# A nanobody against limonene-1,2-epoxide hydrolase

The surface covered by this nanobody (VHH) was a largely hydrophobic stretch of β-strands, with an adjoining glycine-containing turn, on limonene-1,2-epoxide hydrolase from Pseudonocardiaceae.

Target sequence: MARQFGLLHRLYTECEVEITNIATNGEVVLTERFDVIRRGNWSARFWVCGTFVVRGGRVVLWRDYYDQAAFLGSCLAGVGRVAVAGVRGKR

Starting nanobody: EVQLVESGGGLVQPGGSLRLSCAASDYLSSFLLMGWYRQAPGKGREFVAAILLNGSTEYADSVKGRFTISRDNSKNTVYLQMNSLRAEDTAVYYCAAFRLRGGLYSYWGQGTQVTVSS

Predicted complex (target, then binder):
Amino acid sequence: MARQFGLLHRLYTECEVEITNIATNGEVVLTERFDVIRRGNWSARFWVCGTFVVRGGRVVLWRDYYDQAAFLGSCLAGVGRVAVAGVRGKR
Amino acid sequence: EVQLVESGGGLVQPGGSLRLSCAASDYLSSFLLMGWYRQAPGKGREFVAAILLNGSTEYADSVKGRFTISRDNSKNTVYLQMNSLRAEDTAVYYCAAFRLRGGLYSYWGQGTQVTVSS
């Protein structure tokens, strides 16, 4: 089942999706979006392009494309924000 | 989590019309797509109509020209206008919503019965 996606899913407990553009060509749905992943006070926001095939009201294929370096950079920025918030939020 | 509540089903004569409603407990803009599916006795669940976040629609061939899916974002409600109903449209109609949250999550209503009979 979906255990092949375990590495990314292990980083977060919540995921929010902000779709900025969506287009269709027949059964193909193209999305441009930002995915925001969160774990406690940590968060990372990264740009994603995704292609879906919707057939008979079901998603039968899903491919996401994103820059891994930009993703890592967003994760590291999230760590920095938690560290800064911890210093400012306490005594 | 998300709840979907269908209404508007009933008994109708062939050639008649019904409008189904599906009220969602969350903003419609949070779903990639919403749709209507139906299941007749002894058969599998079959796609009827869908509306995507950008307003694009898809219909099963058996309902094209007779059914219209629409939505009202201010009421968090999706509609299915069913015209020129036939006996073969008799089924339980389900509303479903699909959301991207690191995966594709589906939410389903309890269903509303539509019966087309003389």

Residues are numbered sequentially along each chain, without an antibody numbering scheme. All structures and outcomes here were computed, and none was checked by experiment.

At the start, binder Leu100 in CDR3 lay against target Val17, Phe52 and Trp62, while CDR2 met target Ile19, Ile22 and Val29. Binder Tyr37, Phe47 and Glu58 gathered around the target's Gly56–Gly57 turn. Each round mutated the best design so far and was compared with it.

## Round 1: position 101

The CDR3 mutation p.Arg101Gly was predicted to boost binding greatly, and it was carried forward. Arginine had only grazed target Cys15 and Val17. Glycine remained in light contact with both and also brushed Trp62, while binder Glu58 settled against target Gly56. Removing a long, charged side chain may have let the loop fit this nonpolar patch more comfortably.

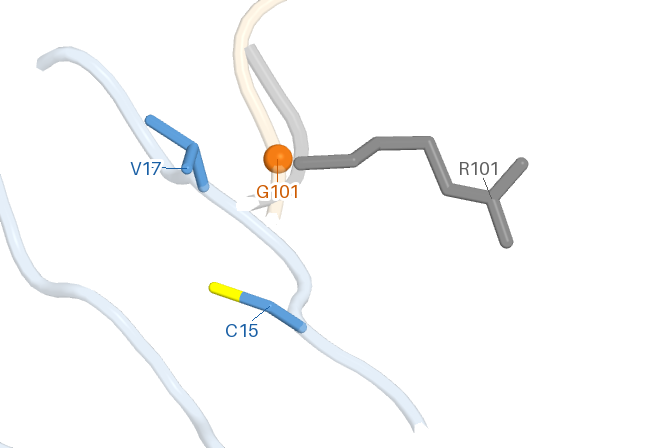
p.Arg101Gly near target Cys15 and Val17, with the old side chain in gray, the new in orange and target residues in blue. In every panel, a dashed line is a polar contact in that particular model; the description keeps to bonds found in a majority of the models.

## Round 2: position 54

With p.Asn54Phe in CDR2, predicted binding was much weaker, and the mutation was dropped. Asparagine had rested on target Ile22, but the variant could not be placed reliably on the target. A rigid ring may be too bulky beside this strand, even with a hydrophobic neighbor.

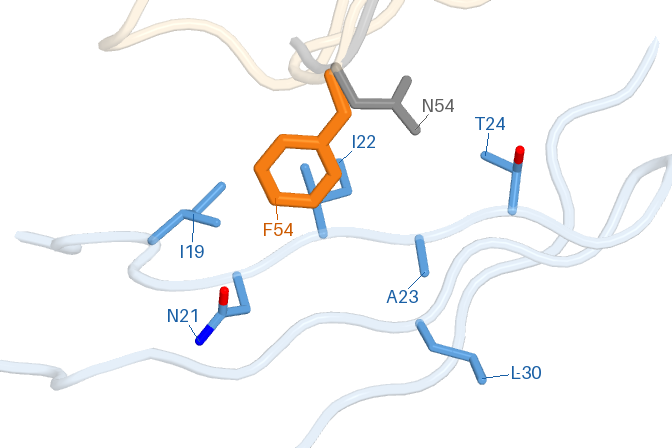
p.Asn54Phe laid onto the earlier pose, near target Asn21, Ile22 and Thr24.

## Round 3: position 32

The calculation strongly disfavored p.Leu32Phe in CDR1, so leucine stayed. It had been in contact with target Phe52. An aromatic partner for that residue seemed chemically reasonable, yet no dependable complex emerged, and the contacts did not reveal why.

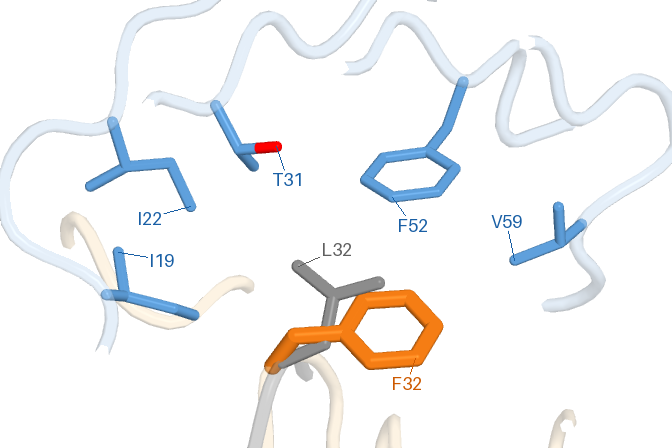
p.Leu32Phe with target Ile22, Phe52 and Val59.

## Round 4: position 58

p.Glu58His in CDR2 had a large negative predicted effect and was discarded. Glutamate had hydrogen-bonded to the backbone of target Gly56 and Gly57, whereas the histidine variant had no trustworthy binding arrangement. An imidazole ring may fit this turn less well than a carboxylate.

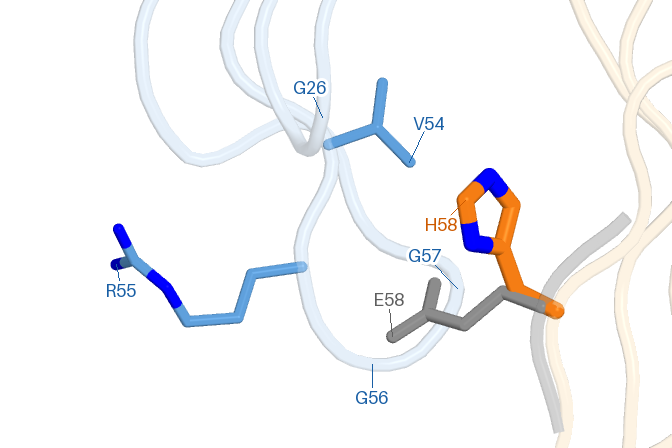
p.Glu58His superimposed on the earlier pose, beside target Arg55, Gly56 and Gly57.

## Round 5: positions 53, 100 and 104

The combination p.Leu53Phe/p.Leu100Val/p.Leu104Phe was predicted to destabilize the complex severely and was not kept. Binder Leu53 had covered target Ile19, Leu100 had reached Val17, Arg33, Phe52 and Trp62, and Leu104 had covered Val59. The replacements were all hydrophobic, yet the binder's placement became uncertain. Side-chain shape probably mattered, though no single mutation could be blamed.

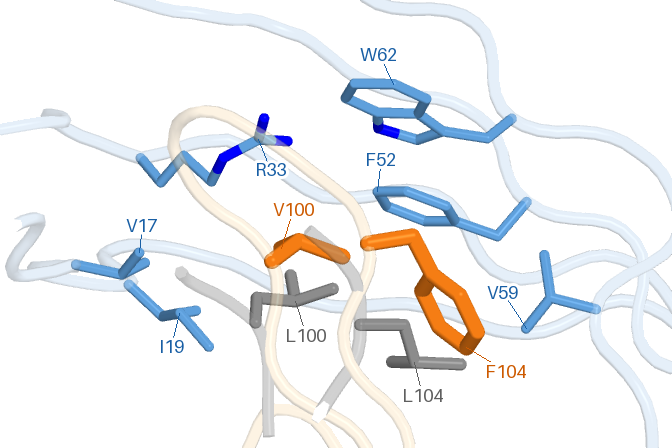
p.Leu100Val and p.Leu104Phe among target Val17, Phe52, Val59 and Trp62.

## Round 6: positions 53, 58 and 104

Predicted binding was far weaker for p.Leu53Phe/p.Glu58Pro/p.Leu104Tyr, and the best design so far stood. Rings replaced the leucines on target Ile19 and Val59, while proline removed the carboxylate at the glycine turn and constrained the binder's backbone. Any of these could explain the lack of a credible complex.

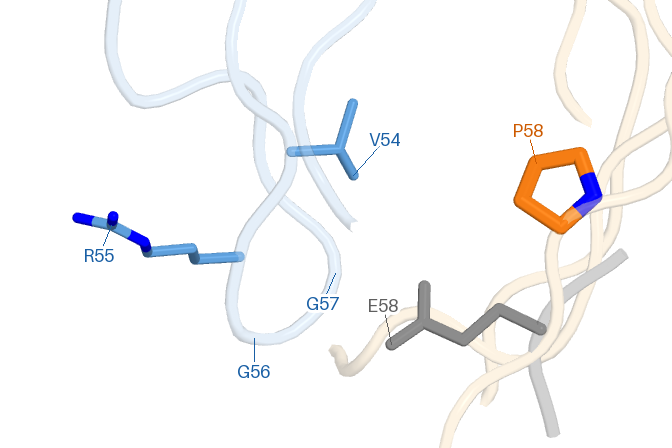
p.Glu58Pro next to target Val54, Arg55, Gly56 and Gly57.

## Round 7: positions 54, 98 and 102

The calculation favored p.Asn54Ser/p.Phe98Glu/p.Gly102Arg, which became the best design so far. Serine preserved asparagine's contact with target Ile22. In CDR3, Phe98 had scarcely reached target Gly57, whereas Glu98 hydrogen-bonded to the backbone of target Val59. Binder Gly102 had skimmed target His9, Tyr12 and Cys15; arginine bonded to the His9 and Tyr12 backbone and lay along Tyr12 and Thr13.

Elsewhere, binder Tyr37 gained a hydrogen bond to the target Gly56 backbone, and binder Ser56 met target Thr24. Pairing polar side chains with exposed backbone plausibly helped, but the individual contributions were not separated.

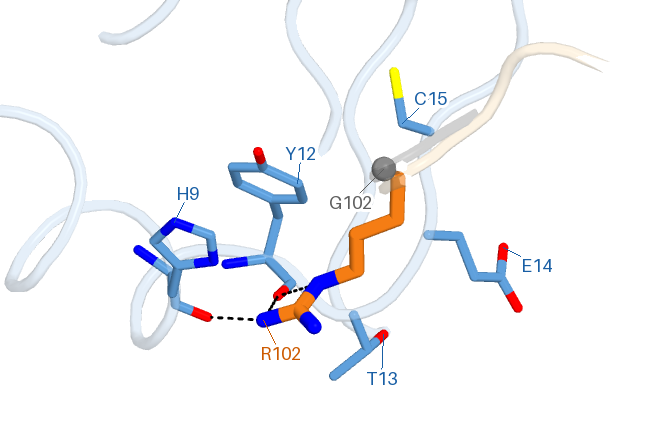
p.Gly102Arg alongside target His9, Tyr12 and Thr13.

## Round 8: position 101

p.Gly101Leu was predicted to diminish binding sharply, and glycine was retained. It had sat in loose contact with target Cys15, Val17 and Trp62, and with leucine the binder found no convincing placement. Although leucine matched the patch's nonpolar character, the loop may need glycine's small size or backbone freedom.

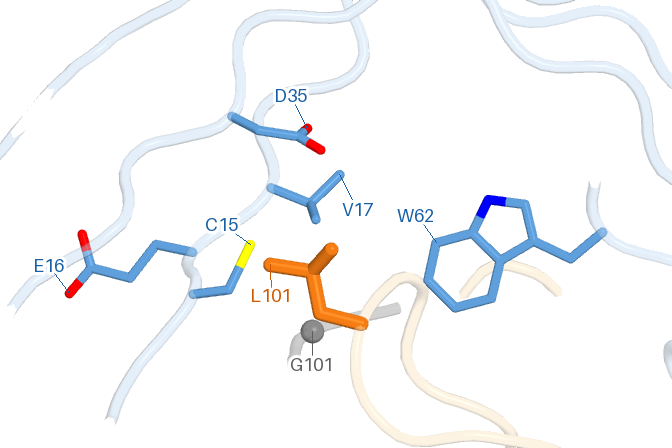
p.Gly101Leu overlaid on the earlier pose, near target Cys15, Val17 and Trp62.

## Round 9: positions 32 and 52

The predicted effect of p.Leu32Phe/p.Leu52Ile was positive, and both mutations were carried forward. Where binder Leu32 had met only target Phe52, phenylalanine spanned Ile22, Val29, Phe52 and Val59. In CDR2, Ile52 kept leucine's contacts with target Val29 and Val54. Binder Leu53 also gained contact with target Ile22, Glu58 with target Arg55, and the Gly101 backbone formed a hydrogen bond with target Arg3.

The same phenylalanine had been strongly disfavored in round 3. Its fit therefore seemed to depend on context, supplied by Ile52, the round 7 mutations or both.

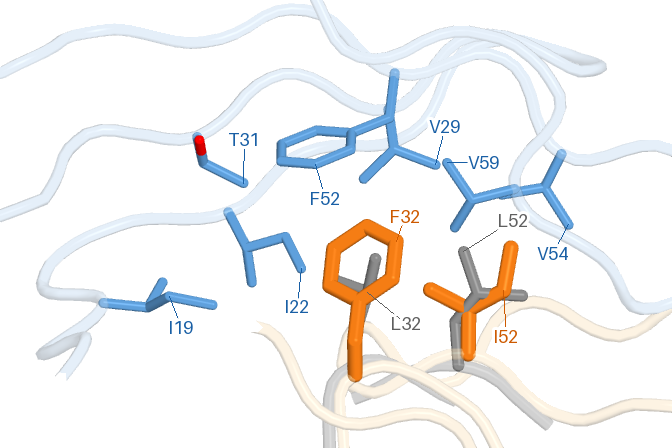
p.Leu32Phe and p.Leu52Ile facing target Ile22, Val29, Phe52, Val54 and Val59.

## Round 10: position 50

p.Ala50Val in CDR2 left predicted binding essentially unchanged and was not adopted. Valine pressed against target Gly57, which alanine had only brushed. However, binder Glu58 lost its contact with target Arg55 and its bond to Gly57, and binder Gly101 lost its bond to target Arg3. The gain and losses may have cancelled.

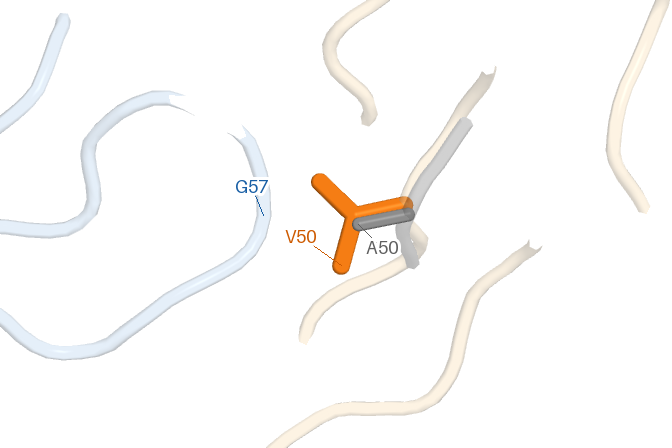
p.Ala50Val beside target Gly57.

## Round 11: positions 53 and 101

The pair p.Leu53Val/p.Gly101Ser was heavily disfavored by the calculation and set aside. Leucine had rested on target Ile22, but the shorter valine hardly reached it or Ile19. Serine bonded to the backbone of target Cys15, replacing glycine's backbone bond to target Arg3. That new bond apparently could not offset looser packing, a less adaptable loop, or both.

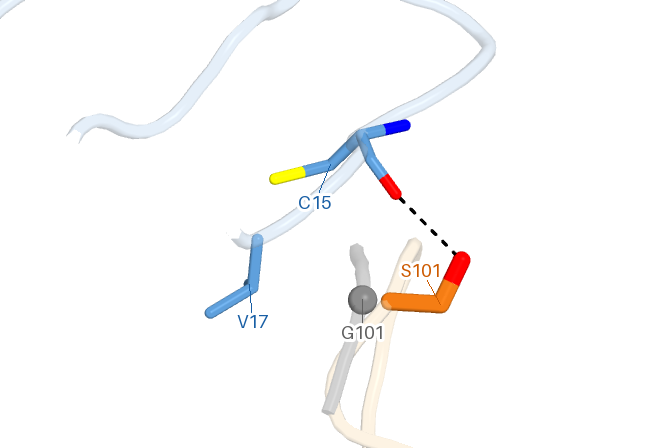
p.Gly101Ser near target Cys15 and Val17.

## Round 12: position 58

For p.Glu58Asp, the predicted effect was about neutral, and glutamate stayed. It had contacted target Arg55 and Gly56 and bonded to the Gly56 and Gly57 backbone, while the shorter aspartate merely skimmed Gly56. Those bonds thus seemed dispensable here. The shared negative charge near target Arg55, or the absence of a ring, may explain why aspartate fared better than histidine.

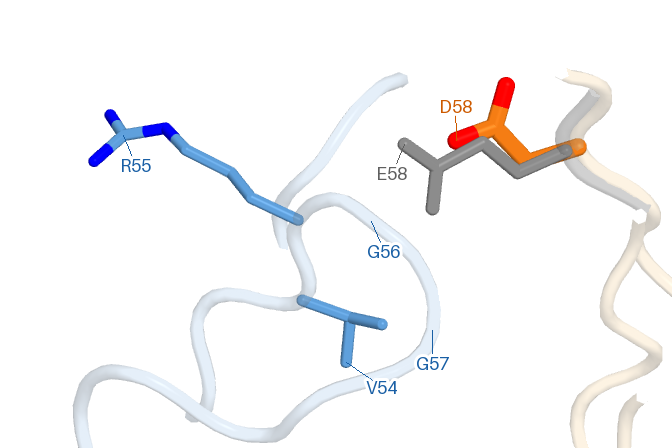
p.Glu58Asp at target Arg55, Gly56 and Gly57.

## Round 13: position 103

Predicted binding was weaker with p.Gly103Pro in CDR3, so it was dropped. Glycine had lightly touched target Trp62, and proline made no lasting contact. Binder Leu100 gained target Ile19, while binder Arg102 gained target Cys15 and a bond from its own backbone to Tyr12. However, the hydrogen bonds from binder Glu98, Gly101 and Arg102 to target Val59, Arg3 and His9, respectively, disappeared. Proline's restricted backbone probably reshaped the loop.

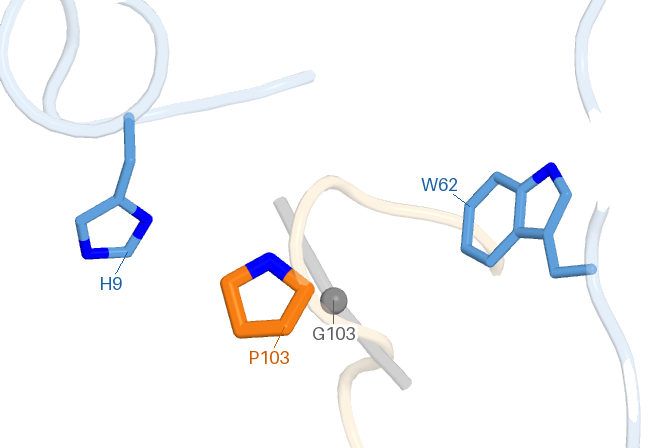
p.Gly103Pro with target His9 and Trp62.

## Round 14: positions 33 and 102

p.Leu33His/p.Arg102Val was predicted to destabilize the complex substantially and was rejected. In CDR1, leucine had covered target Val54 and Gly57, whereas the more polar histidine only grazed Gly57 and Val59. Valine touched target Tyr12 and Glu14 but could not reproduce arginine's bonds to the His9 and Tyr12 backbone. Binder Phe32 gained target Val54, while binder Tyr37 and Glu98 lost their bonds to target Gly56 and Val59. Either mutation could have driven the decline.

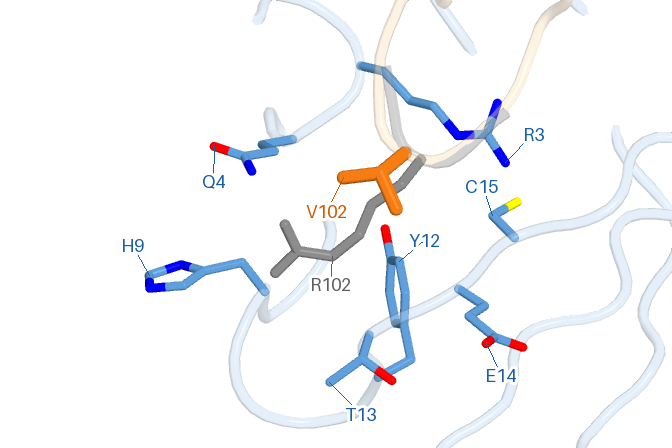
p.Arg102Val near target His9, Tyr12, Thr13 and Glu14.

## Round 15: position 32

With p.Phe32Tyr, the predicted effect was strongly negative, and phenylalanine remained. Its ring had nestled among target Ile22, Val29, Phe52 and Val59, but the tyrosine variant gave no reliable model of the complex. The added hydroxyl probably lacked room or a polar partner in this hydrophobic cluster.

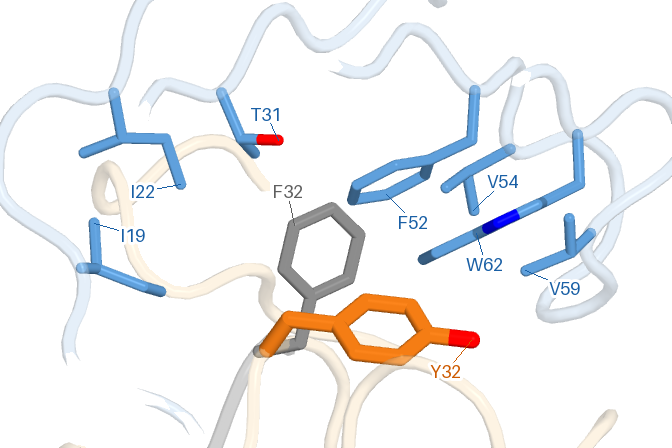
p.Phe32Tyr among target Ile22, Thr31, Phe52 and Val59.

## Round 16: positions 52 and 58

The calculation disfavored p.Ile52Arg/p.Glu58Ala by a wide margin, and neither mutation was kept. Isoleucine had covered target Val29 and Val54, and glutamate had engaged the Arg55–Gly57 segment. The variant could not be positioned with confidence. Placing a charge against the valines was a likely cost, although losing the carboxylate may also have contributed.

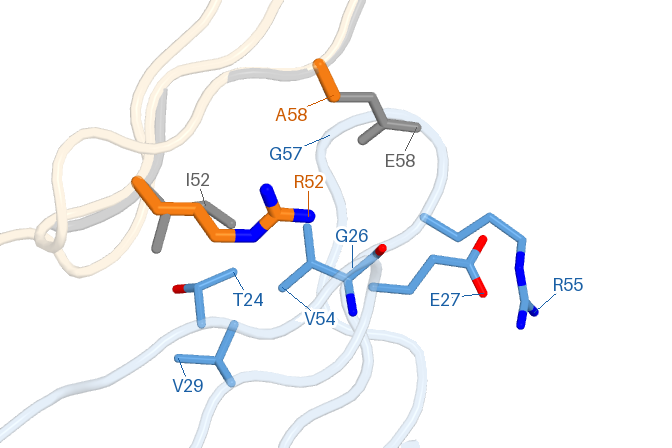
p.Ile52Arg and p.Glu58Ala mapped onto the earlier pose, near target Val29, Val54, Arg55 and Gly57.

## Round 17: position 101

p.Gly101Glu made predicted binding much weaker and was discarded. Glutamate made only marginal contact with target Cys15, Val17 and Trp62, and glycine's bond to target Arg3 was gone. Binder Glu98 also lost its bond to target Val59, and binder Arg102 its bonds to target His9 and Tyr12. A side chain here seemed to disturb the neighboring loop, consistent with the results for arginine, leucine and serine.

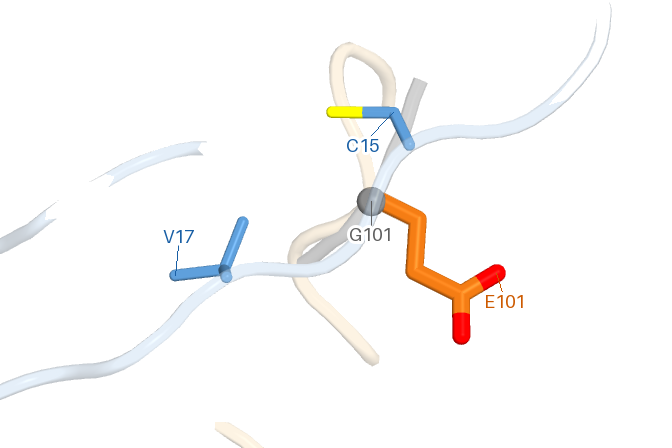
p.Gly101Glu beside target Cys15 and Val17.

## Round 18: position 54

p.Ser54Tyr was predicted to diminish binding, and serine was retained. Both residues contacted target Ile22, but only serine hydrogen-bonded to target Thr24. The bond between binder Gly101 and target Arg3 was also lost. Together with round 2, this suggested that the site suits a compact polar residue better than an aromatic one.

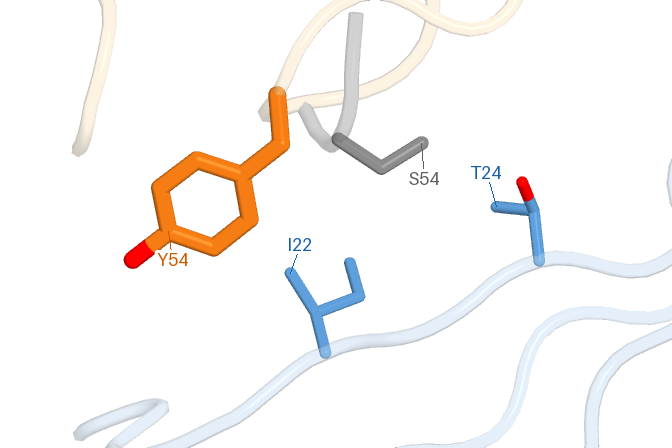
p.Ser54Tyr next to target Ile22 and Thr24.

## The resulting design

The best design overall came from round 9 and carried p.Leu32Phe/p.Leu52Ile/p.Asn54Ser/p.Phe98Glu/p.Arg101Gly/p.Gly102Arg. Its interface was modelled with confidence, and its predicted binding was far stronger than that of the starting nanobody.

Final sequence: EVQLVESGGGLVQPGGSLRLSCAASDYLSSFFLMGWYRQAPGKGREFVAAIILSGSTEYADSVKGRFTISRDNSKNTVYLQMNSLRAEDTAVYYCAAERLGRGLYSYWGQGTQVTVSS

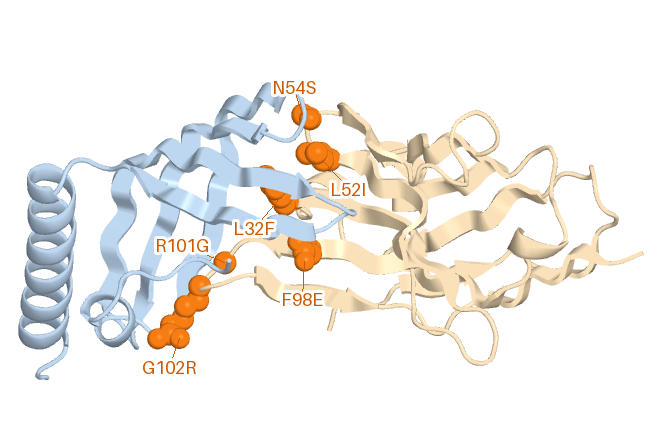
The final complex, with the target in pale blue, the binder in pale orange and side chains that differ from the start as orange spheres.

## What the target wants from a binder

The predictions favored closely fitted hydrophobic side chains over the target's strands. Binder Phe32 covered target Ile22, Val29, Phe52 and Val59, though it was favored only in the later background. Around it, binder Leu33, Ile52 and Leu53 covered target Val54, Val29 and Ile22, while Leu100 and Leu104 covered target Val17, Phe52, Val59 and Trp62. These aliphatic positions were changed only in combinations, leaving their individual requirements less certain.

Polar contacts completed the favored interface. Binder Glu98 bonded to the target backbone at Val59, and Arg102 at His9 and Tyr12, while a small polar residue at binder position 54 reached target Thr24. Binder Tyr37, Phe47 and Glu58 held the glycine turn, with aspartate also tolerated at 58.

Glycine at binder position 101 gave the clearest gain from a single mutation. The predictions argued against any tested side chain there, against proline at 103, and against tyrosine at 32, aromatic residues at 54 and histidine at 58.